# A nanobody against a stress protein, one mutation at a time

How does a nanobody sit on its target, and which of its side chains matter there? The target here is a stress protein from Pseudomonadota, possibly one domain of a longer protein. Every structure below is modelled, and whether a mutation helps, hurts or does nothing is likewise a computed judgement, not a laboratory result.

Target sequence: MLQHYVFIKYQDHTPADHIDTFIEKMQALKDRIEEIKTLHIGRDELKEARSWDLILDMQFASIEDLRRYQVHPEHQAIMAFNDPHVADVGAIDFGQ

Starting nanobody sequence: QVQLQESGGGLVQAGGSLRLSCTTSGLLYLVMIYSWFRQAPGEEREFVGAIKKYRGNTDYADSVKGRFTISRDNAKNTFYLQMNSLKTEDTAVYYCAAGAGRRPSSLESYAYWGQGTQVTVSS

Predicted structure:
Amino acid sequence: MLQHYVFIKYQDHTPADHIDTFIEKMQALKDRIEEIKTLHIGRDELKEARSWDLILDMQFASIEDLRRYQVHPEHQAIMAFNDPHVADVGAIDFGQ
Amino acid sequence: QVQLQESGGGLVQAGGSLRLSCTTSGLLYLVMIYSWFRQAPGEEREFVGAIKKYRGNTDYADSVKGRFTISRDNAKNTFYLQMNSLKTEDTAVYYCAAGAGRRPSSLESYAYWGQGTQVTVSS
């Protein structure tokens, strides 16, 4: 199993409904892309200078499956929707 | 895939200024860093500078620090190279590049390249 974490920070004044819509779109994606084994999405509650705004907690069977997910048209569409509001992205990938 | 297209090259007098643009399209969420490289005839491709897509941090080659500025406009999917106080040694084909690598000055950091635009600085 490959653990895939993505941390997202949004630009100041990003509408709350944009982030809600992004979460909704990602949750729906779980049922449409078989490579996604698990998906959990968390919102930050502390809102400190070091805090991110959102985490995507995902598992895949392999790096190859992660690559197939990344180029999947439905994933690409959601990323294009989200990208204009993103201020920063972090990621970490490791085997379990 | 990501597509890049340079524009704004041309002929300029030493001491003058020129602004290059790089328009990007495609799978832009895969891009984390944008850069400019240049290549004079008979030379290897040389790093000019880079800008992080999201954070906007910049890095520059020593030969251009203080004279060149990289900026980006993510809403227009475009990044720029402002070249001031141009010298004859700045004459080269300038390439824009995009990628996700960790080392701004390394060619291996960039998976996608433009076709290049000629900049000629006359004395």

Residues are numbered sequentially along each chain, not by an antibody scheme.

Where does the starting design make contact? Two of its loops do the work. In CDR1, binder Leu27 rests on target Gln76, while binder Tyr29 hydrogen-bonds to the backbone of target Gln70 and lies against His75, Gln76 and Met79. In CDR2, binder Lys53 forms a salt bridge with target Asp83. Its neighbor Tyr54 hydrogen-bonds to Asp83 and covers Val86, Ala87, Asp88 and Val89, and binder Arg55 pairs with the acidic Asp88. The target thus offers helix residues to CDR1, and the end of a helix, a short loop and a strand to CDR2.

## p.Leu27Val

What if the CDR1 side chain resting on target Gln76 becomes smaller? Leu27 is greasy, and valine keeps that character with less bulk.

Computed binding goes up, and the mutation joins the current lead. Val27 still touches Gln76, so the contacts alone don't explain the gain; a more compact side chain may simply fit better here.

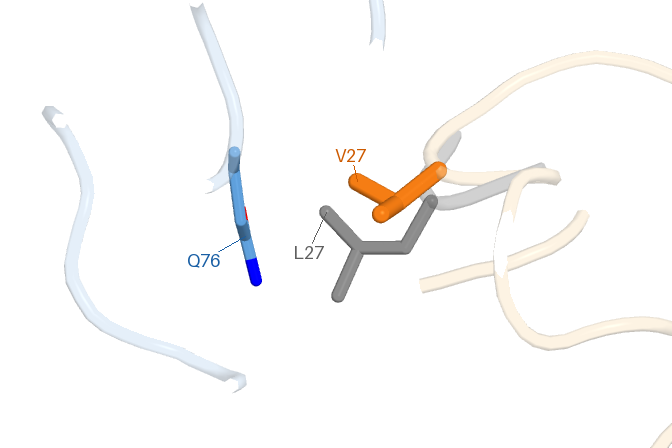
Close-up of p.Leu27Val with target Gln76; the old side chain is gray, the new one orange and the target's residues blue. Throughout, dashed lines are the polar contacts of just the one model drawn; some don't hold up in repeat predictions, and the text doesn't count them.

## p.Tyr54Ile

Can a branched, greasy side chain stand in for the tyrosine at the center of CDR2? In the current lead, Tyr54 hydrogen-bonds to target Asp83 and covers Val86, Ala87, Asp88 and Val89.

Computed binding goes down sharply, so the current lead stays as it was. The model no longer places this design reliably, which leaves no new contacts to read. Isoleucine has neither an aromatic ring nor a polar group, and either loss could contribute.

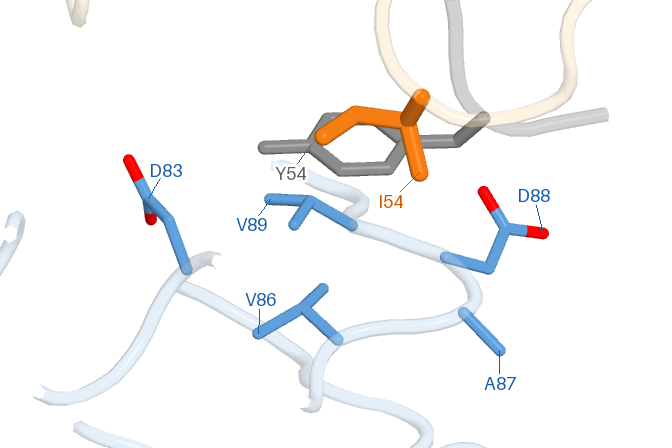
Close-up of p.Tyr54Ile with target Asp83, Val86, Ala87, Asp88 and Val89.

## p.Tyr54Gly

How much rests on having any side chain at position 54? Glycine removes the whole of Tyr54, both its hydrogen bond to target Asp83 and its cover over the stretch from Val86 to Val89.

There is a large drop in computed binding, and the mutation is dropped. Again the predicted placement is too uncertain to give trustworthy contacts. The likely reason is plain: with no side chain, nothing fills the space the ring occupied.

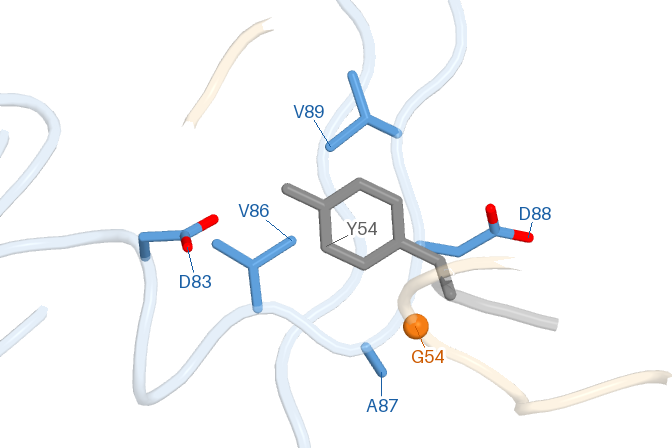
Close-up of p.Tyr54Gly with target Asp83, Val86, Ala87, Asp88 and Val89.

## p.Tyr29Val

Does CDR1 need its own tyrosine? In the current lead, Tyr29 hydrogen-bonds to the backbone of target Gln70 and lies against His75 and Met79. Valine is much smaller and cannot make that side-chain hydrogen bond.

Computed binding goes up, and the current lead now carries valine at 29. Val29 sits against Gln76 and Met79, while binder Val27 and Leu30 both reach target Val71. In CDR2, Tyr54 gains contact with Asp83 but loses Ala87. One reading is that removing the large ring lets the greasy CDR1 side chains settle closer to the helix.

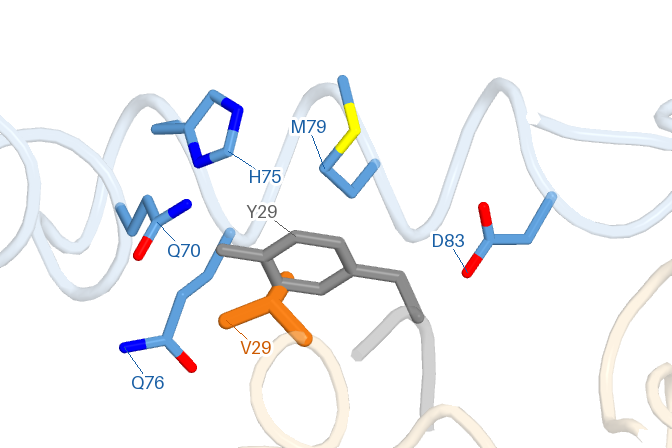
Close-up of p.Tyr29Val with target Gln70, His75, Gln76, Met79 and Asp83.

## p.Tyr54Lys

Would a positive charge suit position 54, given the acidic residues nearby? Tyr54 now hydrogen-bonds to target Asp83 and packs against Asp83, Val86, Asp88 and Val89.

Computed binding goes down by a wide margin, and tyrosine stays. No dependable placement emerges, so whether Lys54 meets either aspartate can't be said. Lysine's flexible, charged chain probably makes a poor cover for the two valines, whatever its attraction to the acids.

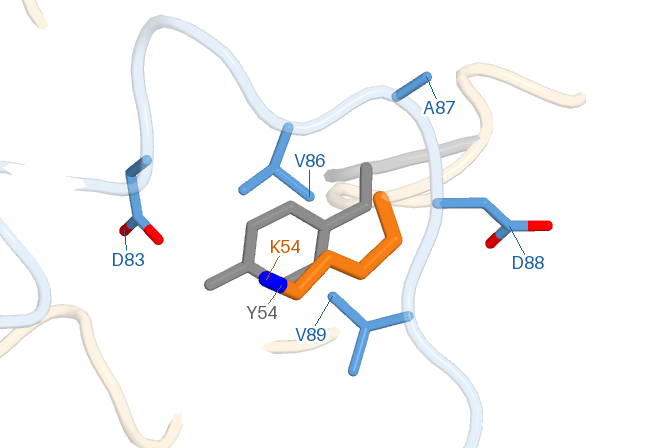
Close-up of p.Tyr54Lys, laid onto the earlier design's pose, with target Asp83, Val86, Ala87, Asp88 and Val89.

## p.Leu30Ile

Are leucine and isoleucine interchangeable at position 30? They have the same atoms and the same greasy character, but branch at different points. In the current lead, Leu30 touches target Val71.

Computed binding goes down, and steeply; the mutation is not kept. Ile30 meets Gln70 instead of Val71, and neighboring Val29 leaves Gln76 for Gln70 and His75. Since size and polarity are matched, the shape of the side chain is the likeliest cause.

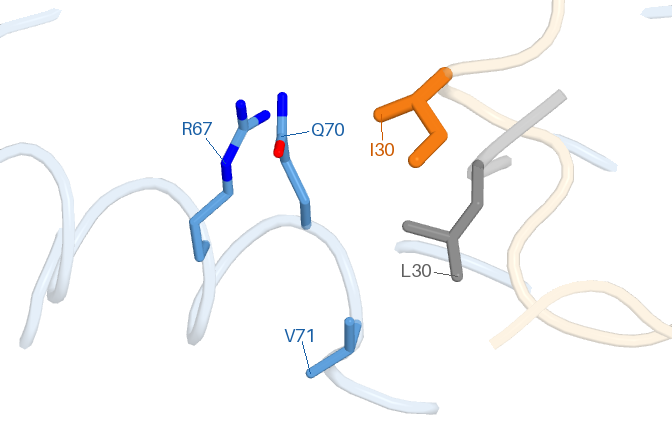
Close-up of p.Leu30Ile with target Arg67, Gln70 and Val71.

## p.Gly26Thr

What does a side chain add at the start of CDR1? Gly26 has none and only grazes target Gln76. Threonine brings modest bulk and a hydroxyl group.

Computed binding goes down, and glycine remains in the current lead. Thr26 makes no lasting contact with the target, but its neighbors move: Val27 loses both Val71 and Gln76, and Val29 trades Met79 for Val71. Leu30 picks up Arg67 and Gln70. The added bulk may be pushing the loop out of its favored position.

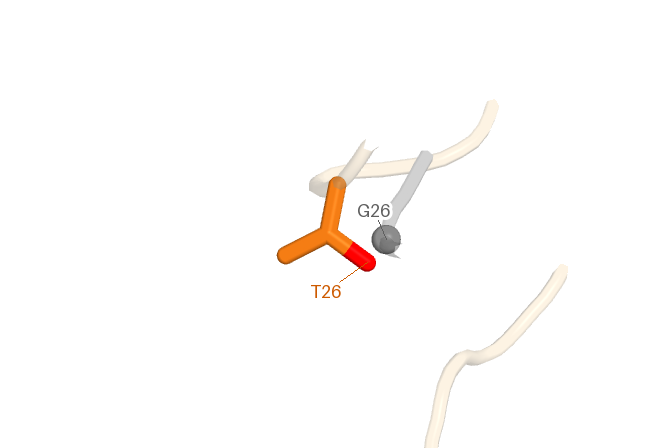
Close-up of p.Gly26Thr, with no target residue close enough to be drawn.

## p.Tyr54His

Is a different aromatic ring acceptable at position 54? Histidine is smaller and more polar than tyrosine, whose ring hydrogen-bonds to target Asp83 and packs on Asp83, Val86, Asp88 and Val89.

In this design computed binding goes down, though the drop is not a dramatic one, and tyrosine is retained. His54 touches the same four residues but without the hydrogen bond. Its smaller, more polar ring is perhaps a weaker match for the greasy valines.

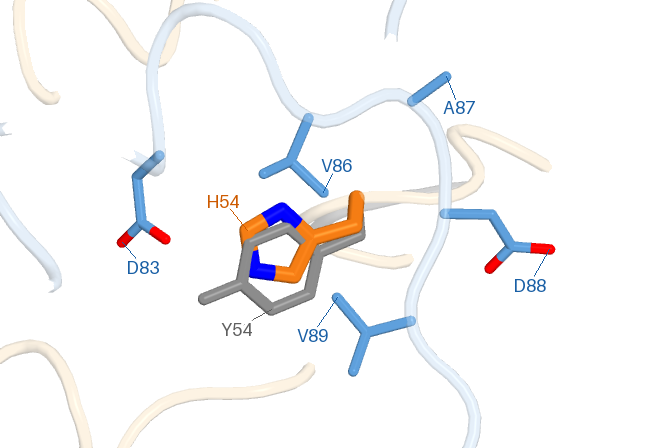
Close-up of p.Tyr54His with target Asp83, Val86, Ala87, Asp88 and Val89.

## p.Leu30Arg

Could a long, charged side chain find a partner where Leu30 touches target Val71? Arginine reaches farther, and both Gln70 and Arg67 lie nearby on the target.

Computed binding goes down heavily, leaving the current lead unchanged. Arg30 packs against Arg67 and Gln70, placing two positive charges close together. Val27 also loses Val71, and Val29 swaps Gln76 and Met79 for Val71. Repulsion between the like charges is a reasonable explanation.

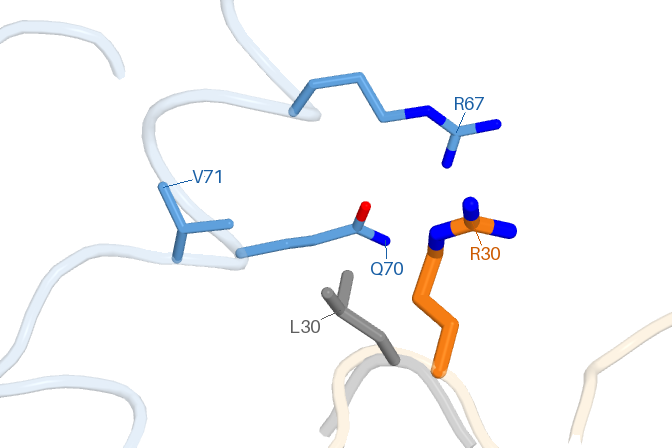
Close-up of p.Leu30Arg with target Arg67, Gln70 and Val71.

## p.Tyr54Leu

Can leucine, greasy and fairly large, cover the CDR2 site? The tyrosine it replaces still hydrogen-bonds to target Asp83 and packs on Asp83, Val86, Asp88 and Val89.

The answer is another large fall: computed binding goes down, and the mutation is set aside. The model finds no placement worth trusting, so no contacts can be compared. Leucine is greasy but not aromatic, which suggests that grease alone is not enough here.

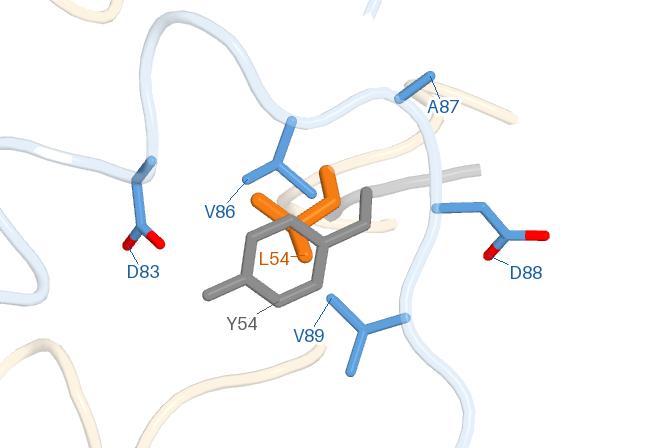
Close-up of p.Tyr54Leu with target Asp83, Val86, Ala87, Asp88 and Val89.

## p.Arg55Pro

What becomes of the edge of CDR2 when its arginine gives way to proline? Arg55 packs on target Asp88 in the current lead, and proline is compact and uncharged.

Computed binding goes up, and proline is carried forward. Pro55 still touches Asp88, yet the salt bridge between binder Lys53 and target Asp83 disappears, as does Tyr54's packing on Asp83. The contacts would not have foretold a gain; it seems only that a positive charge at 55 is not required.

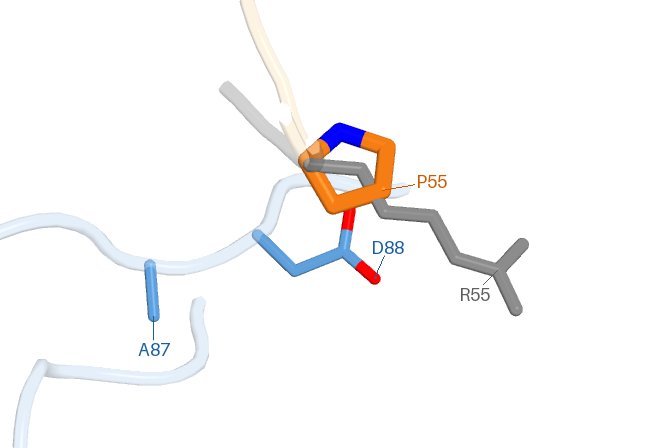
Close-up of p.Arg55Pro with target Ala87 and Asp88.

## p.Val27Thr

Does position 27 tolerate a polar group? Threonine is close to valine in size but carries a hydroxyl. Val27 touches target Val71 and Gln76.

Computed binding goes down, so valine stays. Thr27 loses Val71 and only skims Gln76. With size nearly constant, the added polarity is the probable culprit, as it suits a greasy neighbor such as Val71 less well.

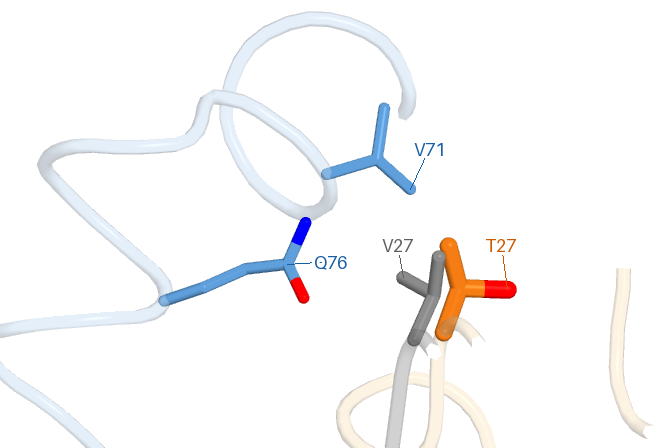
Close-up of p.Val27Thr with target Val71 and Gln76.

## p.Val27Leu

With the rest of the interface now altered, how does leucine fare at position 27? This mutation restores the starting residue in place of a valine that touches target Val71 and Gln76.

Computed binding goes down, and the current lead keeps its valine. Leu27 holds on to Val71 but lets go of Gln76. The extra bulk may fit less neatly beside the helix.

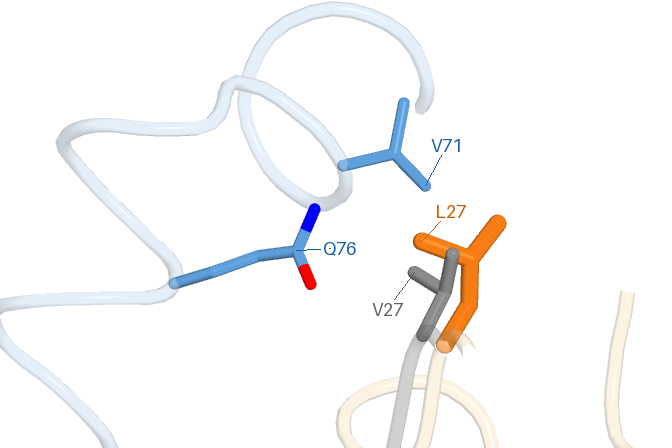
Close-up of p.Val27Leu with target Val71 and Gln76.

## p.Pro55Tyr

Would a large aromatic residue make more of position 55? Pro55 packs on target Asp88, and tyrosine offers a wider surface plus a hydroxyl group.

Computed binding goes down, and proline is retained. Tyr55 still packs on Asp88, while Lys53 regains its salt bridge with Asp83 and Tyr54 its packing there. More contacts thus accompany a poorer result, which the contacts don't explain; tyrosine's bulk may be a burden.

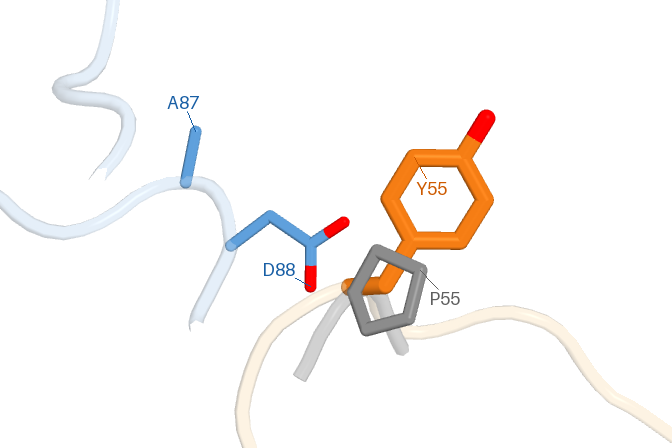
Close-up of p.Pro55Tyr with target Ala87 and Asp88.

## p.Val31Ile

Does a slightly larger greasy side chain matter at position 31? Val31 lies in CDR1 but has no steady contact with the target.

Computed binding holds level, and the current lead is left as it is. Ile31 makes no steady contact either, which fits a small change away from the interface.

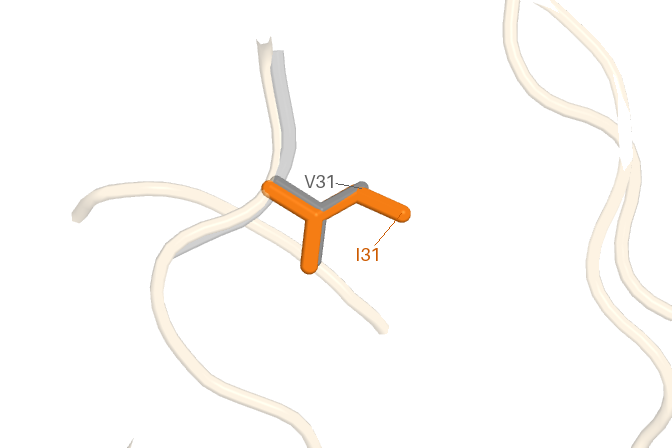
Close-up of p.Val31Ile, with no target residue close enough to be drawn.

## p.Tyr54Phe

What does the hydroxyl of Tyr54 contribute? Phenylalanine keeps the ring but gives up the hydrogen bond to target Asp83. Tyr54 also packs on Val86, Asp88 and Val89.

Computed binding goes up, and phenylalanine enters the current lead. Phe54 packs on Asp83 as well as the other three, and Lys53 recovers its salt bridge with Asp83. The greasier ring probably suits the valines, and the hydrogen bond appears dispensable in this setting.

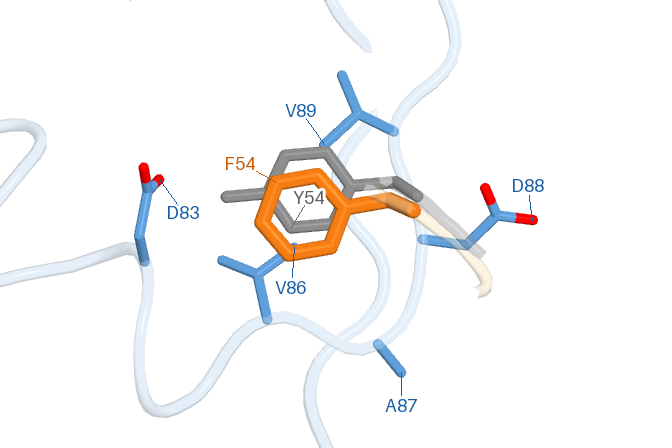
Close-up of p.Tyr54Phe with target Asp83, Val86, Ala87, Asp88 and Val89.

## The best design overall

Which design comes out on top? It is the last one, combining p.Leu27Val, p.Tyr29Val, p.Arg55Pro and p.Tyr54Phe. Its computed binding is far better than that of the starting nanobody, and its interface is predicted with confidence.

Final nanobody sequence: QVQLQESGGGLVQAGGSLRLSCTTSGVLVLVMIYSWFRQAPGEEREFVGAIKKFPGNTDYADSVKGRFTISRDNAKNTFYLQMNSLKTEDTAVYYCAAGAGRRPSSLESYAYWGQGTQVTVSS

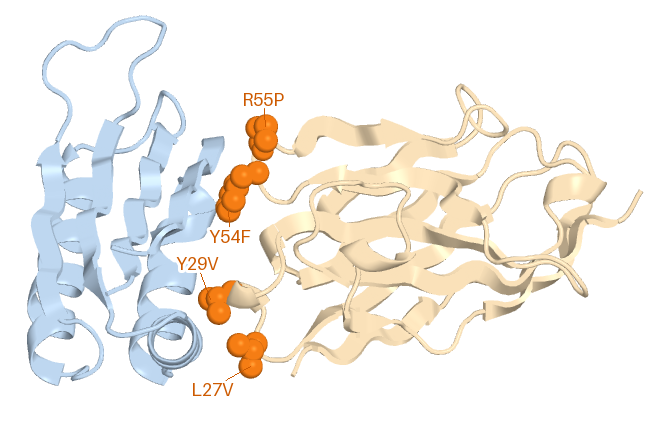
The whole final complex, with the target pale blue, the binder pale orange and the side chains that differ from the start shown as orange spheres.

## What this target wants from a binder

Which positions carry the interface? The predictions favor an aromatic ring at binder position 54, set against target Asp83, Val86, Asp88 and Val89. Phenylalanine does best, tyrosine serves, histidine is weaker, and isoleucine, leucine, lysine and glycine all fail badly.

What suits the helix side? Small, greasy valines are favored at 27 and 29, near target Val71, Gln76 and Met79, although 29 was tested with only one replacement. Position 30 favors leucine specifically; both isoleucine and arginine cost a great deal, and a positive charge there sits close to target Arg67. Glycine is preferred over threonine at 26.

And the edge of CDR2? Proline at 55 is favored over arginine and tyrosine, for reasons the contacts leave open. The Lys53 salt bridge with Asp83 comes and goes without tracking the outcome, so it is a poor guide by itself. Counting contacts is no substitute for asking whether each side chain has the right shape and character for its place.